Design review of a nanobody against an HTH merR-type domain-containing protein

The target is an HTH merR-type domain-containing protein from Lewinellaceae.

Target sequence: MAKELTKDDLKLYYSIGEVSELLGINATKIRYWDKEFTHLKPNKNSRGDRRFTKENIKQLRQIDNLLNHRKFTIEGARQEIAAQKKGGSEDKDAVVSRLLRVRRRLEGML

Starting nanobody, numbered sequentially along the chain: QVQLVESGGGLVQAEGSLRLSCLVSGDVDTIVVMGWYRQAPGKQREFVARIFYNGITNYADSVRGRFTISKDNSKKTLYLQMGSLQPEDTAVYYCRLLSFSDYWGQGTQVTVSS

The two are predicted to dock like this:
Amino acid sequence: MAKELTKDDLKLYYSIGEVSELLGINATKIRYWDKEFTHLKPNKNSRGDRRFTKENIKQLRQIDNLLNHRKFTIEGARQEIAAQKKGGSEDKDAVVSRLLRVRRRLEGML
Amino acid sequence: QVQLVESGGGLVQAEGSLRLSCLVSGDVDTIVVMGWYRQAPGKQREFVARIFYNGITNYADSVRGRFTISKDNSKKTLYLQMGSLQPEDTAVYYCRLLSFSDYWGQGTQVTVSS
Repeated sequence: MAKELTKDDLKLYYSIGEVSELLGINATKIRYWDKEFTHLKPNKNSRGDRRFTKENIKQLRQIDNLLNHRKFTIEGARQEIAAQKKGGSEDKDAVVSRLLRVRRRLEGML
Repeated sequence: QVQLVESGGGLVQAEGSLRLSCLVSGDVDTIVVMGWYRQAPGKQREFVARIFYNGITNYADSVRGRFTISKDNSKKTLYLQMGSLQPEDTAVYYCRLLSFSDYWGQGTQVTVSS
């Protein structure tokens, strides 16, 4: 059964089971991707259990999209993720443009 | 500021069909799980169907084989095709979008007459 999350939940960390239920990706695949994509680096509790942040969950979605939607190989996905990191400042213009469109819309609603 | 707007509810005779729609608007970058829930008078809200980012679907046993959930990402719209409707399907149907925040629509009434 999928676990429901509420907006009042101040949760910082998600277990591998919770991530699996949220994303529809089985825990075995999540562990494999943790091994193959070193940027994930989820925290571990005192027992060694993986604890995933919201950012980790977003990263796992990105990996799923690259591998299963866009049909990248694992190495191709690694390269794409690395390229996006280096192009972060190049992507600032796209983000700024998006924010300016939002601002213009809000101003137009006066 | 995410809004979910349901439509397609109404009055229908038993064995009839309806198609519910849920339009997602606002600044949502990521959709993780979308679904439908329903609440009949005097009952608790119950799960009907959900669809994950990767296209996997789940259905409540009471609707399996009769209802189909689907989505159109380009239109930001979630659908529920309801067939072989029975009076016990009468309820307010709610669209849900679950990410790190939990969003619900206002609901649309479905009434199935005998």

All structures and binding outcomes here are computational predictions, and none has been measured.

The first variant makes S101G in the binder's CDR3. The starting design has no reliable pose, so the serine has no contacts to assign. Predicted binding is stronger, and the mutation is kept. A pose now emerges, with G101 grazing target D8. So light a contact explains little, and glycine may instead help by letting the loop bend more freely.

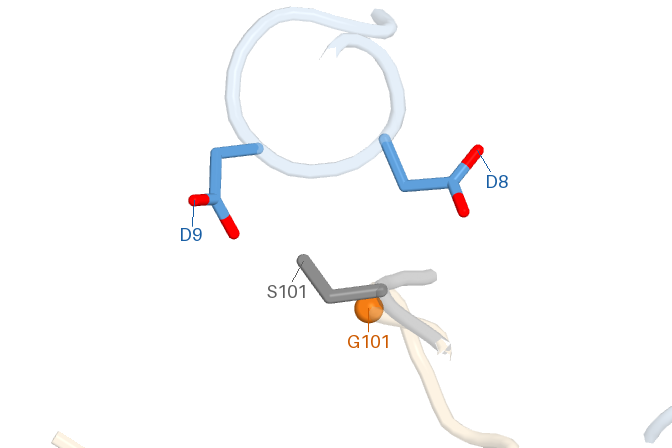
S101G is shown near target D8 and D9, with the old binder laid onto the new pose, the old side chain gray, the new one orange and target residues blue. Throughout, dashed lines are the polar contacts of just the one model drawn; the description keeps to bonds found in a majority of the models.

V32S+F100L changes a CDR1 valine that brushes target L22 and a CDR3 phenylalanine that rests against target Y14, K54 and I57. Predicted binding is much weaker, and the pair is dropped. The binder can no longer be placed reliably. Leucine may cover too little of the surface under the ring, though the serine could also be responsible.

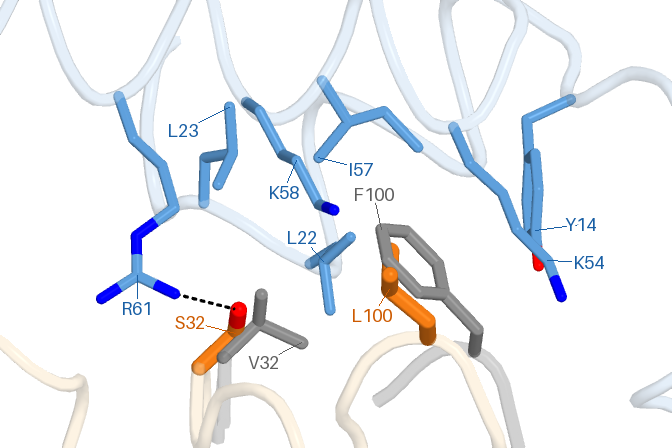
V32S+F100L is shown with target Y14, L22, L23, K54, I57, K58 and R61.

I31W+F100W puts tryptophan in place of the same phenylalanine and of binder I31, which lightly touches target R61. The result is much weaker predicted binding, so the S101G design stands. No dependable pose remains, perhaps because one or both large rings do not fit.

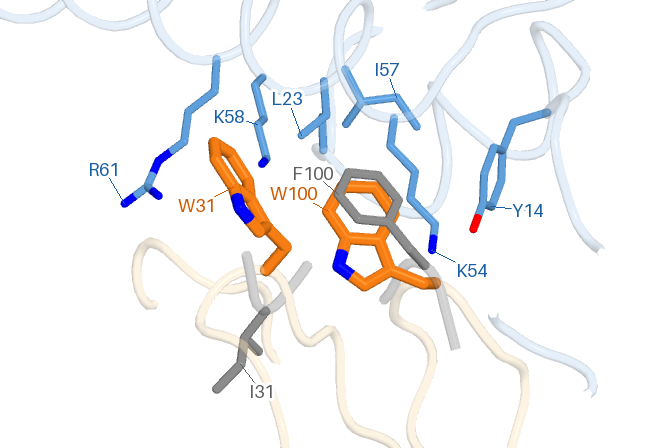
I31W+F100W is shown with target Y14, L23, K54, I57, K58 and R61.

V32N+V33A replaces two CDR1 valines that only skim the target, V32 at L22 and V33 at E21 and L22. Predicted binding becomes much stronger, and both mutations are carried forward. N32 lies against target L22 and L23 and hydrogen-bonds to target R61, while A33 still grazes L22. The backbone of binder I31 also gains a hydrogen bond to R61, and binder F100 now reaches target K58. The asparagine amide plausibly suits a spot where leucines meet an arginine, and alanine may give the loop room to settle, but their effects are not separated.

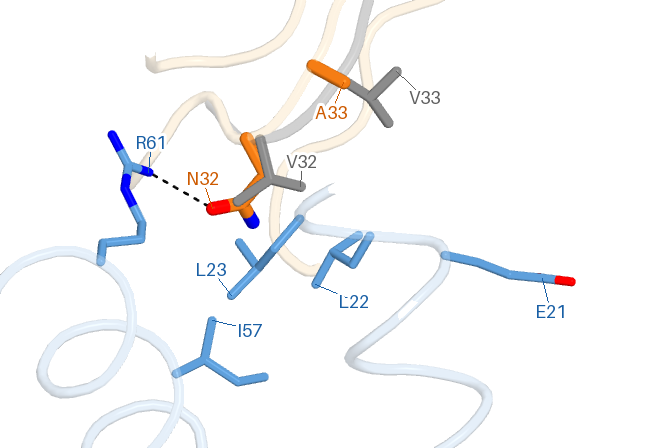
V32N+V33A is shown with target E21, L22, L23, I57 and R61.

F52Y adds a hydroxyl to a CDR2 ring that sits on target L22, L23 and G24. Predicted binding is essentially unchanged, and phenylalanine stays. Tyrosine covers the same residues, and its hydroxyl appears to find no partner.

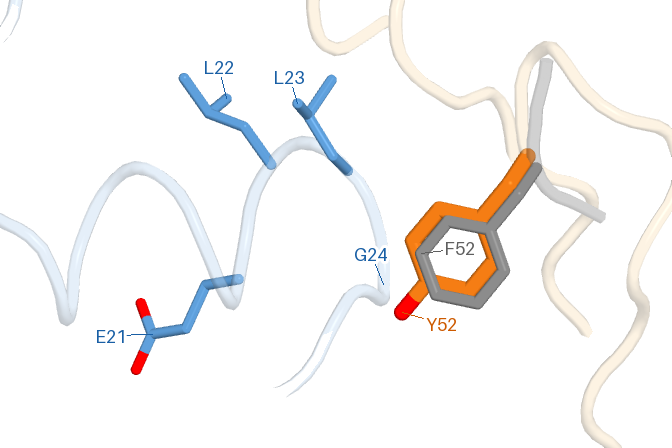
F52Y is shown with target E21, L22, L23 and G24.

N32W+S99M replaces the asparagine that contacts target L22, L23 and R61, along with a CDR3 serine at the edge of L22. This variant has much weaker predicted binding and is set aside. W32 presses against target L22, L23, I57 and R61 without the hydrogen bond, and M99 only grazes L22. Binder R50 and R96 gain salt bridges to target E21, but the links from binder D29, I31 and N54 to target K58, R61 and D64, respectively, are lost. The added bulk seems to pull the binder off its polar anchors.

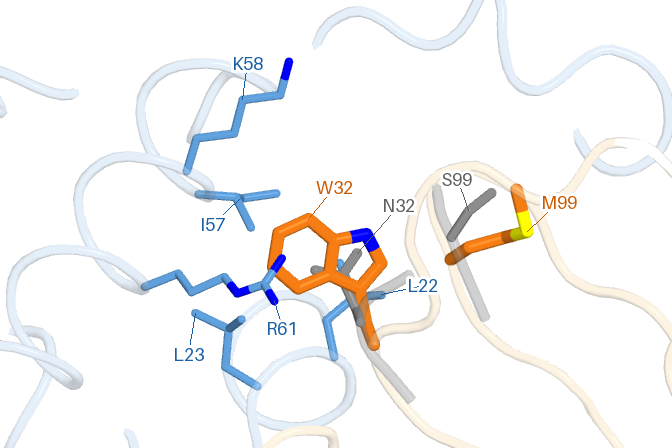
N32W+S99M is shown with target L22, L23, I57, K58 and R61.

In V28I+D29E+T30I+T57I, binder D29 starts with a salt bridge to target K58, and T30 with faint contacts to target K58 and R61. Binder V28 and T57 have no lasting contact. Predicted binding is stronger, making this the best design so far. E29 keeps the salt bridge and I30 settles against R61, while the other new isoleucines stay clear of the target. Nonpolar packing along the arginine side chain is a likely benefit, although no single mutation can be credited.

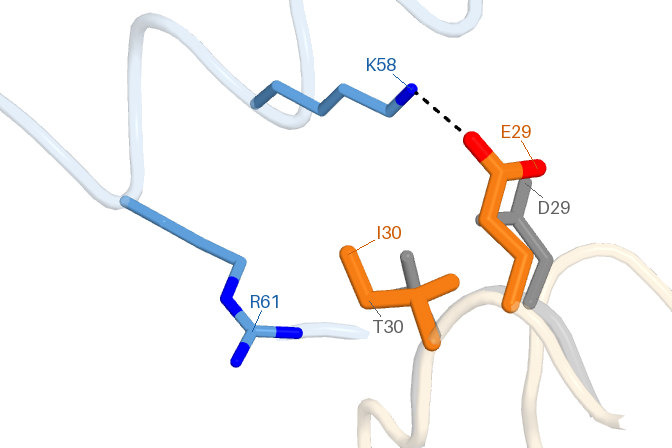
D29E and T30I are shown with target K58 and R61, with the old binder laid onto the new pose.

I31F+F52H+F100D alters all three binder loops. I31 bonds through its backbone to target R61, and F52 covers target L22, L23 and G24. F100 lies on target Y14, K54, I57 and K58, with a backbone hydrogen bond to Y14. Predicted binding is far weaker, and none of the mutations is kept. There is no trustworthy pose. Making two hydrophobic contacts polar is a plausible cause, even with lysines nearby to attract the aspartate.

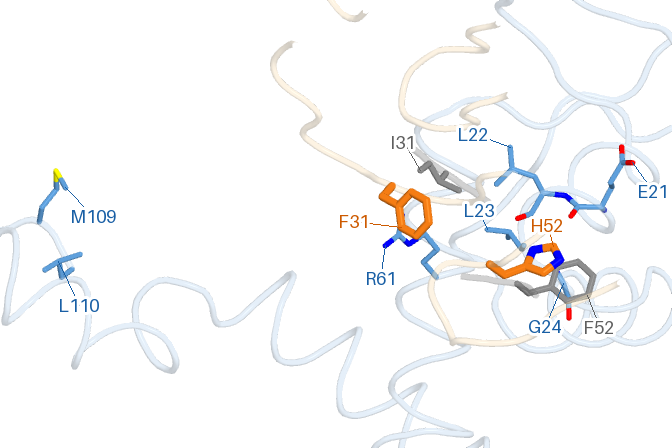
I31F and F52H are shown with target E21, L22, L23, G24, R61, M109 and L110.

F52Y is tried again on the updated design, where the ring still covers target L22, L23 and G24. Predicted binding stays about level, so F52 remains. The pose shifts, but tyrosine keeps the same partners, suggesting that the ring is what counts.

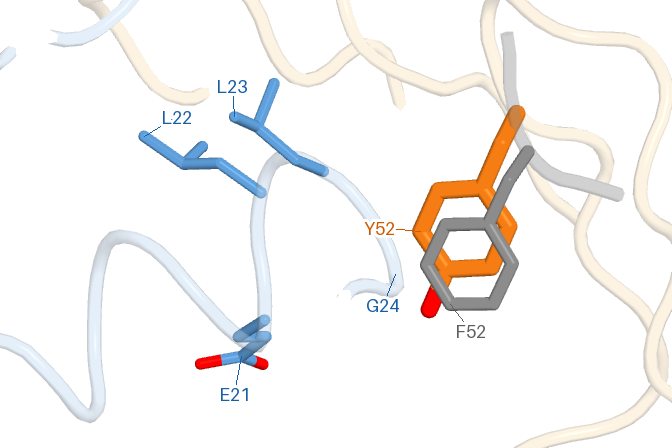
F52Y is shown beside target E21, L22, L23 and G24.

F52Y+S99L combines that swap with a change to the binder serine that brushes target L22. Predicted binding turns much weaker, and the pair is discarded. The pose moves, with Y52 keeping its contacts and L99 hardly meeting L22. Since F52Y alone is neutral, leucine is the likely cause. The contacts do not show why, but its size may disturb CDR3.

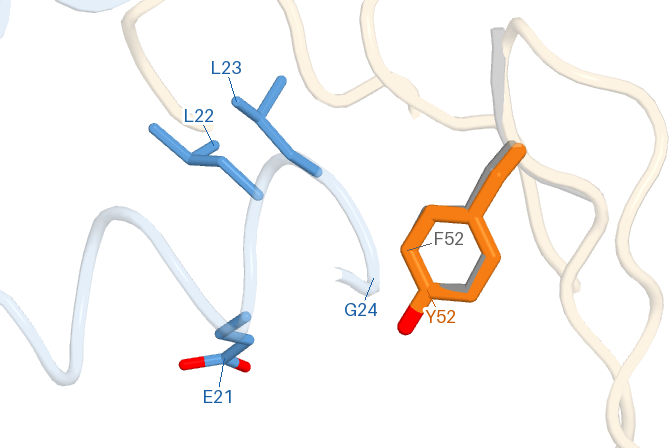
The F52Y mutation of this pair is shown with target E21, L22, L23 and G24.

S99A removes the hydroxyl from that same serine beside target L22. There is no appreciable change in predicted binding, and the mutation is not adopted here. Alanine makes the same glancing contact, so the hydroxyl seems dispensable.

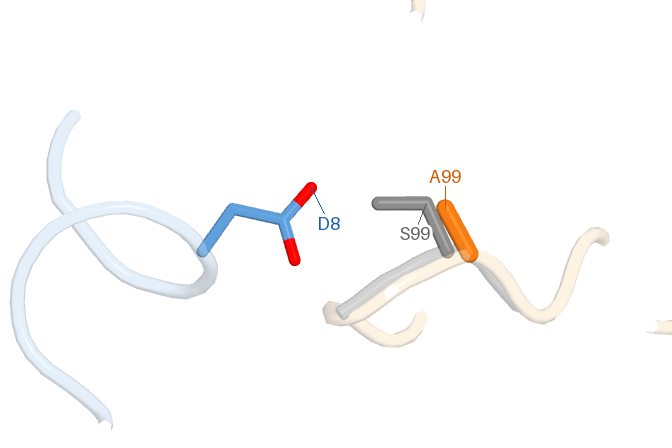
S99A is shown with target D8.

I28V+N32V+A33V+G101S restores four starting residues. Binder N32 contacts target L22, L23 and R61, A33 skims L22, and I28 and G101 have no steady partner in this design. Predicted binding is much weaker, and the reversions are rejected. The pose becomes uncertain. This agrees with the earlier gains from S101G and V32N+V33A, without showing which reversal costs most.

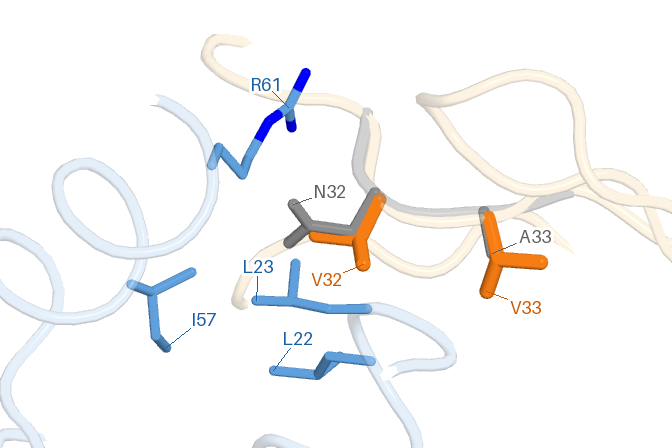
N32V and A33V are shown with target L22, L23, I57 and R61, with the variant laid onto the earlier design's pose.

I31Q+N32Y+Y103V changes both CDR1 residues that hydrogen-bond to target R61, plus binder Y103, which makes no consistent contact. Much weaker predicted binding follows, and the variant is dropped. No reliable pose is found. Tyrosine may be too large for position 32, as tryptophan may be, but the accompanying mutations leave that open.

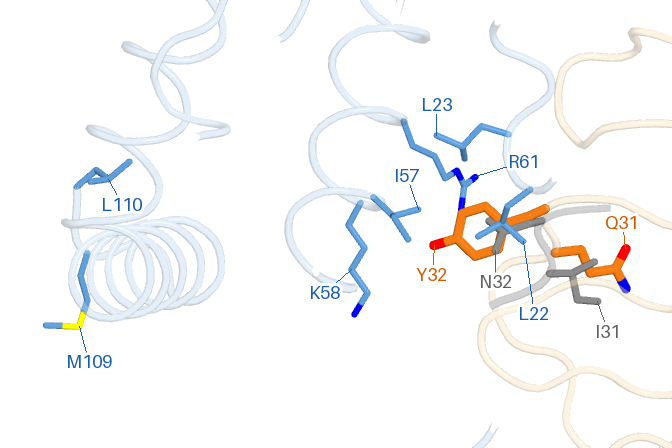
I31Q and N32Y are shown with target L22, L23, I57, K58, R61, M109 and L110.

I31G removes the side chain from a binder residue whose bond to target R61 runs through the backbone. Predicted binding is far weaker, so isoleucine stays. The pose shifts, and G31 has no stable contact with the target. A backbone bond can still depend on the side chain: branched isoleucine probably holds the loop in a shape that flexible glycine does not maintain.

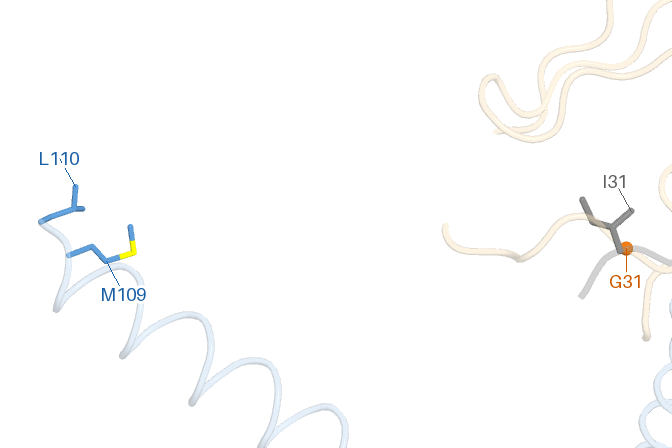
I31G is shown with target M109 and L110.

F52Y+S99A joins two mutations already tried singly, at the ring over target L22, L23 and G24 and the serine next to L22. Predicted binding is about the same, and the best design so far stands. Both residues keep their contacts despite a shift in pose, consistent with two conservative changes.

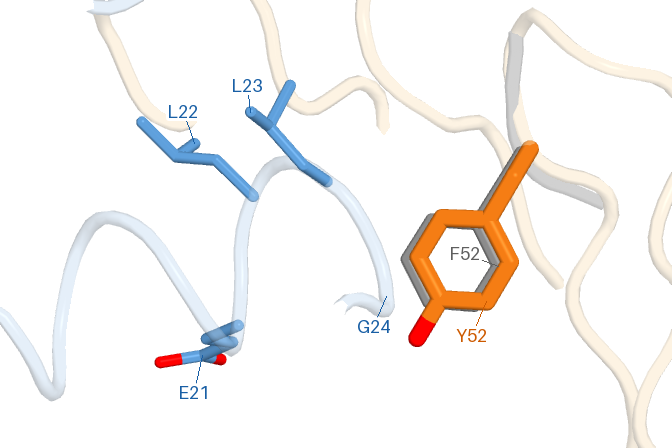
F52Y, from this combination, is shown with target E21, L22, L23 and G24.

Y53F+F100Y removes one ring hydroxyl and adds another. In CDR2, Y53 rests on target L23 and R61 and hydrogen-bonds to target D64. Binder F100 contacts target Y14, K54, I57 and K58. Predicted binding is weaker, and neither mutation is kept. In a shifted pose, F53 touches L23, R61 and D64 but cannot form the hydrogen bond, while Y100 loses the K58 contact and the backbone bond to Y14. Losses at either position could account for the decline.

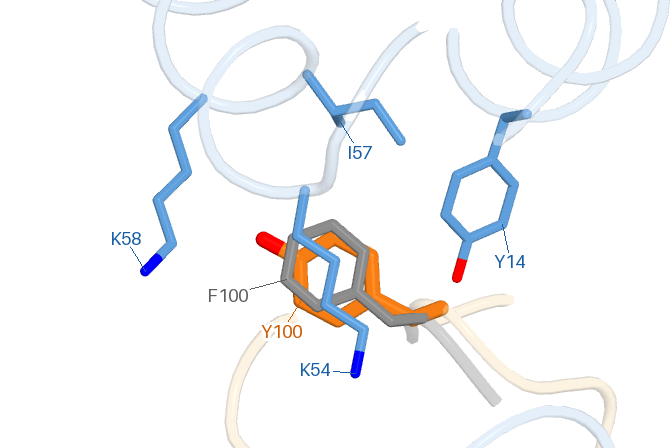
F100Y is shown with target Y14, K54, I57 and K58.

I56S+L98R+S99A changes a CDR2 isoleucine with no regular contact, a CDR3 leucine lying against target L22, and the serine that grazes L22. Predicted binding is stronger, and all three mutations are carried forward. R98 keeps the L22 contact and adds a salt bridge to target E21. S56 stays off the target, A99 still skims L22, and binder F100 loses its backbone bond to target Y14. Arginine's long carbon chain and charged tip suit a leucine beside a glutamate, which is the likeliest explanation. S99A alone is neutral, but I56S could contribute.

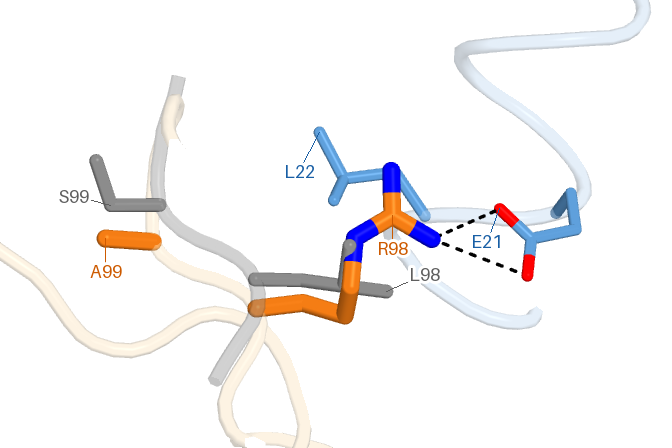
L98R and S99A are shown with target E21 and L22.

F52L+Y53K+R96I replaces the binder ring over target L22, L23 and G24, the tyrosine against target L23, R61 and D64, and a CDR3 arginine that just reaches target E21. Predicted binding is much weaker, and the variant is not kept. The binder has no dependable placement. Losing both CDR2 rings is a likely reason, and lysine may be repelled by target R61, though R96I cannot be excluded.

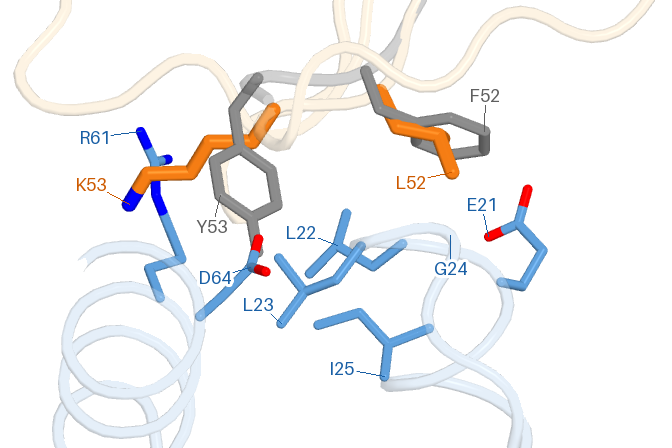
F52L and Y53K are shown with target E21 through I25, R61 and D64, with the variant laid onto the earlier design's pose.

R50Q+F100L changes a CDR2 arginine in light contact with target E21 and the phenylalanine lying on target K54, I57 and K58. Predicted binding ends up far weaker, and both mutations are dropped. The pose is again unresolved. Both variants containing F100L fare this way, which points toward the ring, but neither isolates it, and losing a positive charge near E21 may also matter.

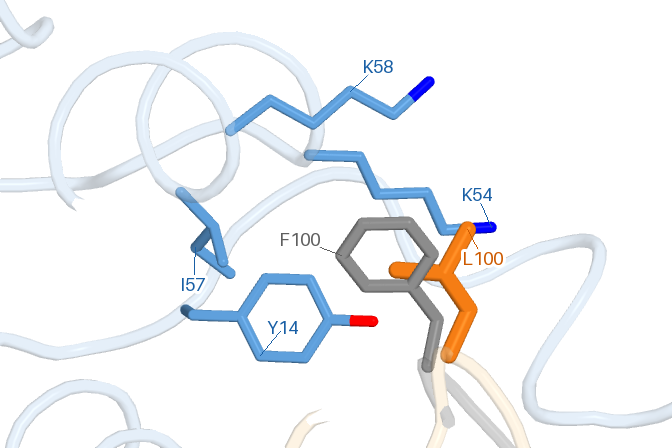
F100L is shown with target Y14, K54, I57 and K58, with the variant laid onto the earlier design's pose.

The best design overall carries V28I+D29E+T30I+V32N+V33A+I56S+T57I+L98R+S99A+S101G. Its predicted binding is much stronger than that of the starting nanobody, and its interface is modelled with confidence.

Final sequence: QVQLVESGGGLVQAEGSLRLSCLVSGDIEIINAMGWYRQAPGKQREFVARIFYNGSINYADSVRGRFTISKDNSKKTLYLQMGSLQPEDTAVYYCRLRAFGDYWGQGTQVTVSS

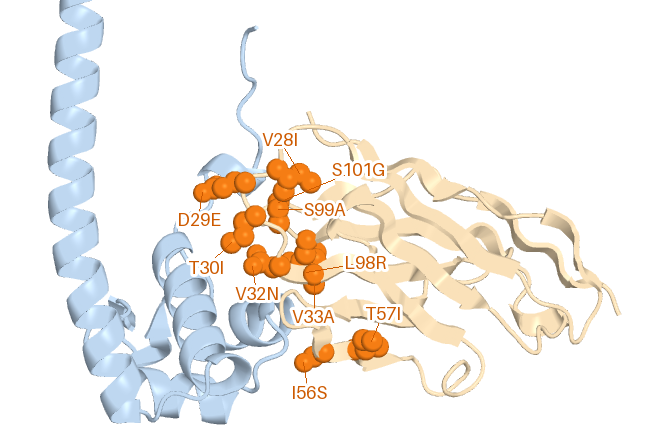
The whole final complex is shown with the target pale blue, the binder pale orange and the side chains that differ from the start as orange spheres.

The predictions favor a binder that covers the target's hydrophobic L22 and L23 and pairs with the charged residues around them, namely E21, K58, R61 and D64. In CDR1, that means an acidic residue at 29 for target K58, isoleucine at 30 against target R61, and isoleucine at 31, whose backbone bonds to that arginine. Asparagine at 32, next to a small residue at 33, reaches both the leucines and R61.

In CDR2, the predictions favor either phenylalanine or tyrosine at 52, with Y53 and N54 hydrogen-bonding to target D64. In CDR3, they favor arginine at 98 for target E21 and L22, serine or alanine at 99, phenylalanine at 100 against target K54, I57 and K58, and glycine at 101. Binder D102 adds a backbone hydrogen bond to target D8.

The clearest things to avoid in the binder are glycine at 31 and a bulky residue at 99. Large aromatics at 31 or 32, replacements for Y53 or F100, and histidine or leucine at 52 also accompany weaker predicted binding, although each is tested only alongside other mutations.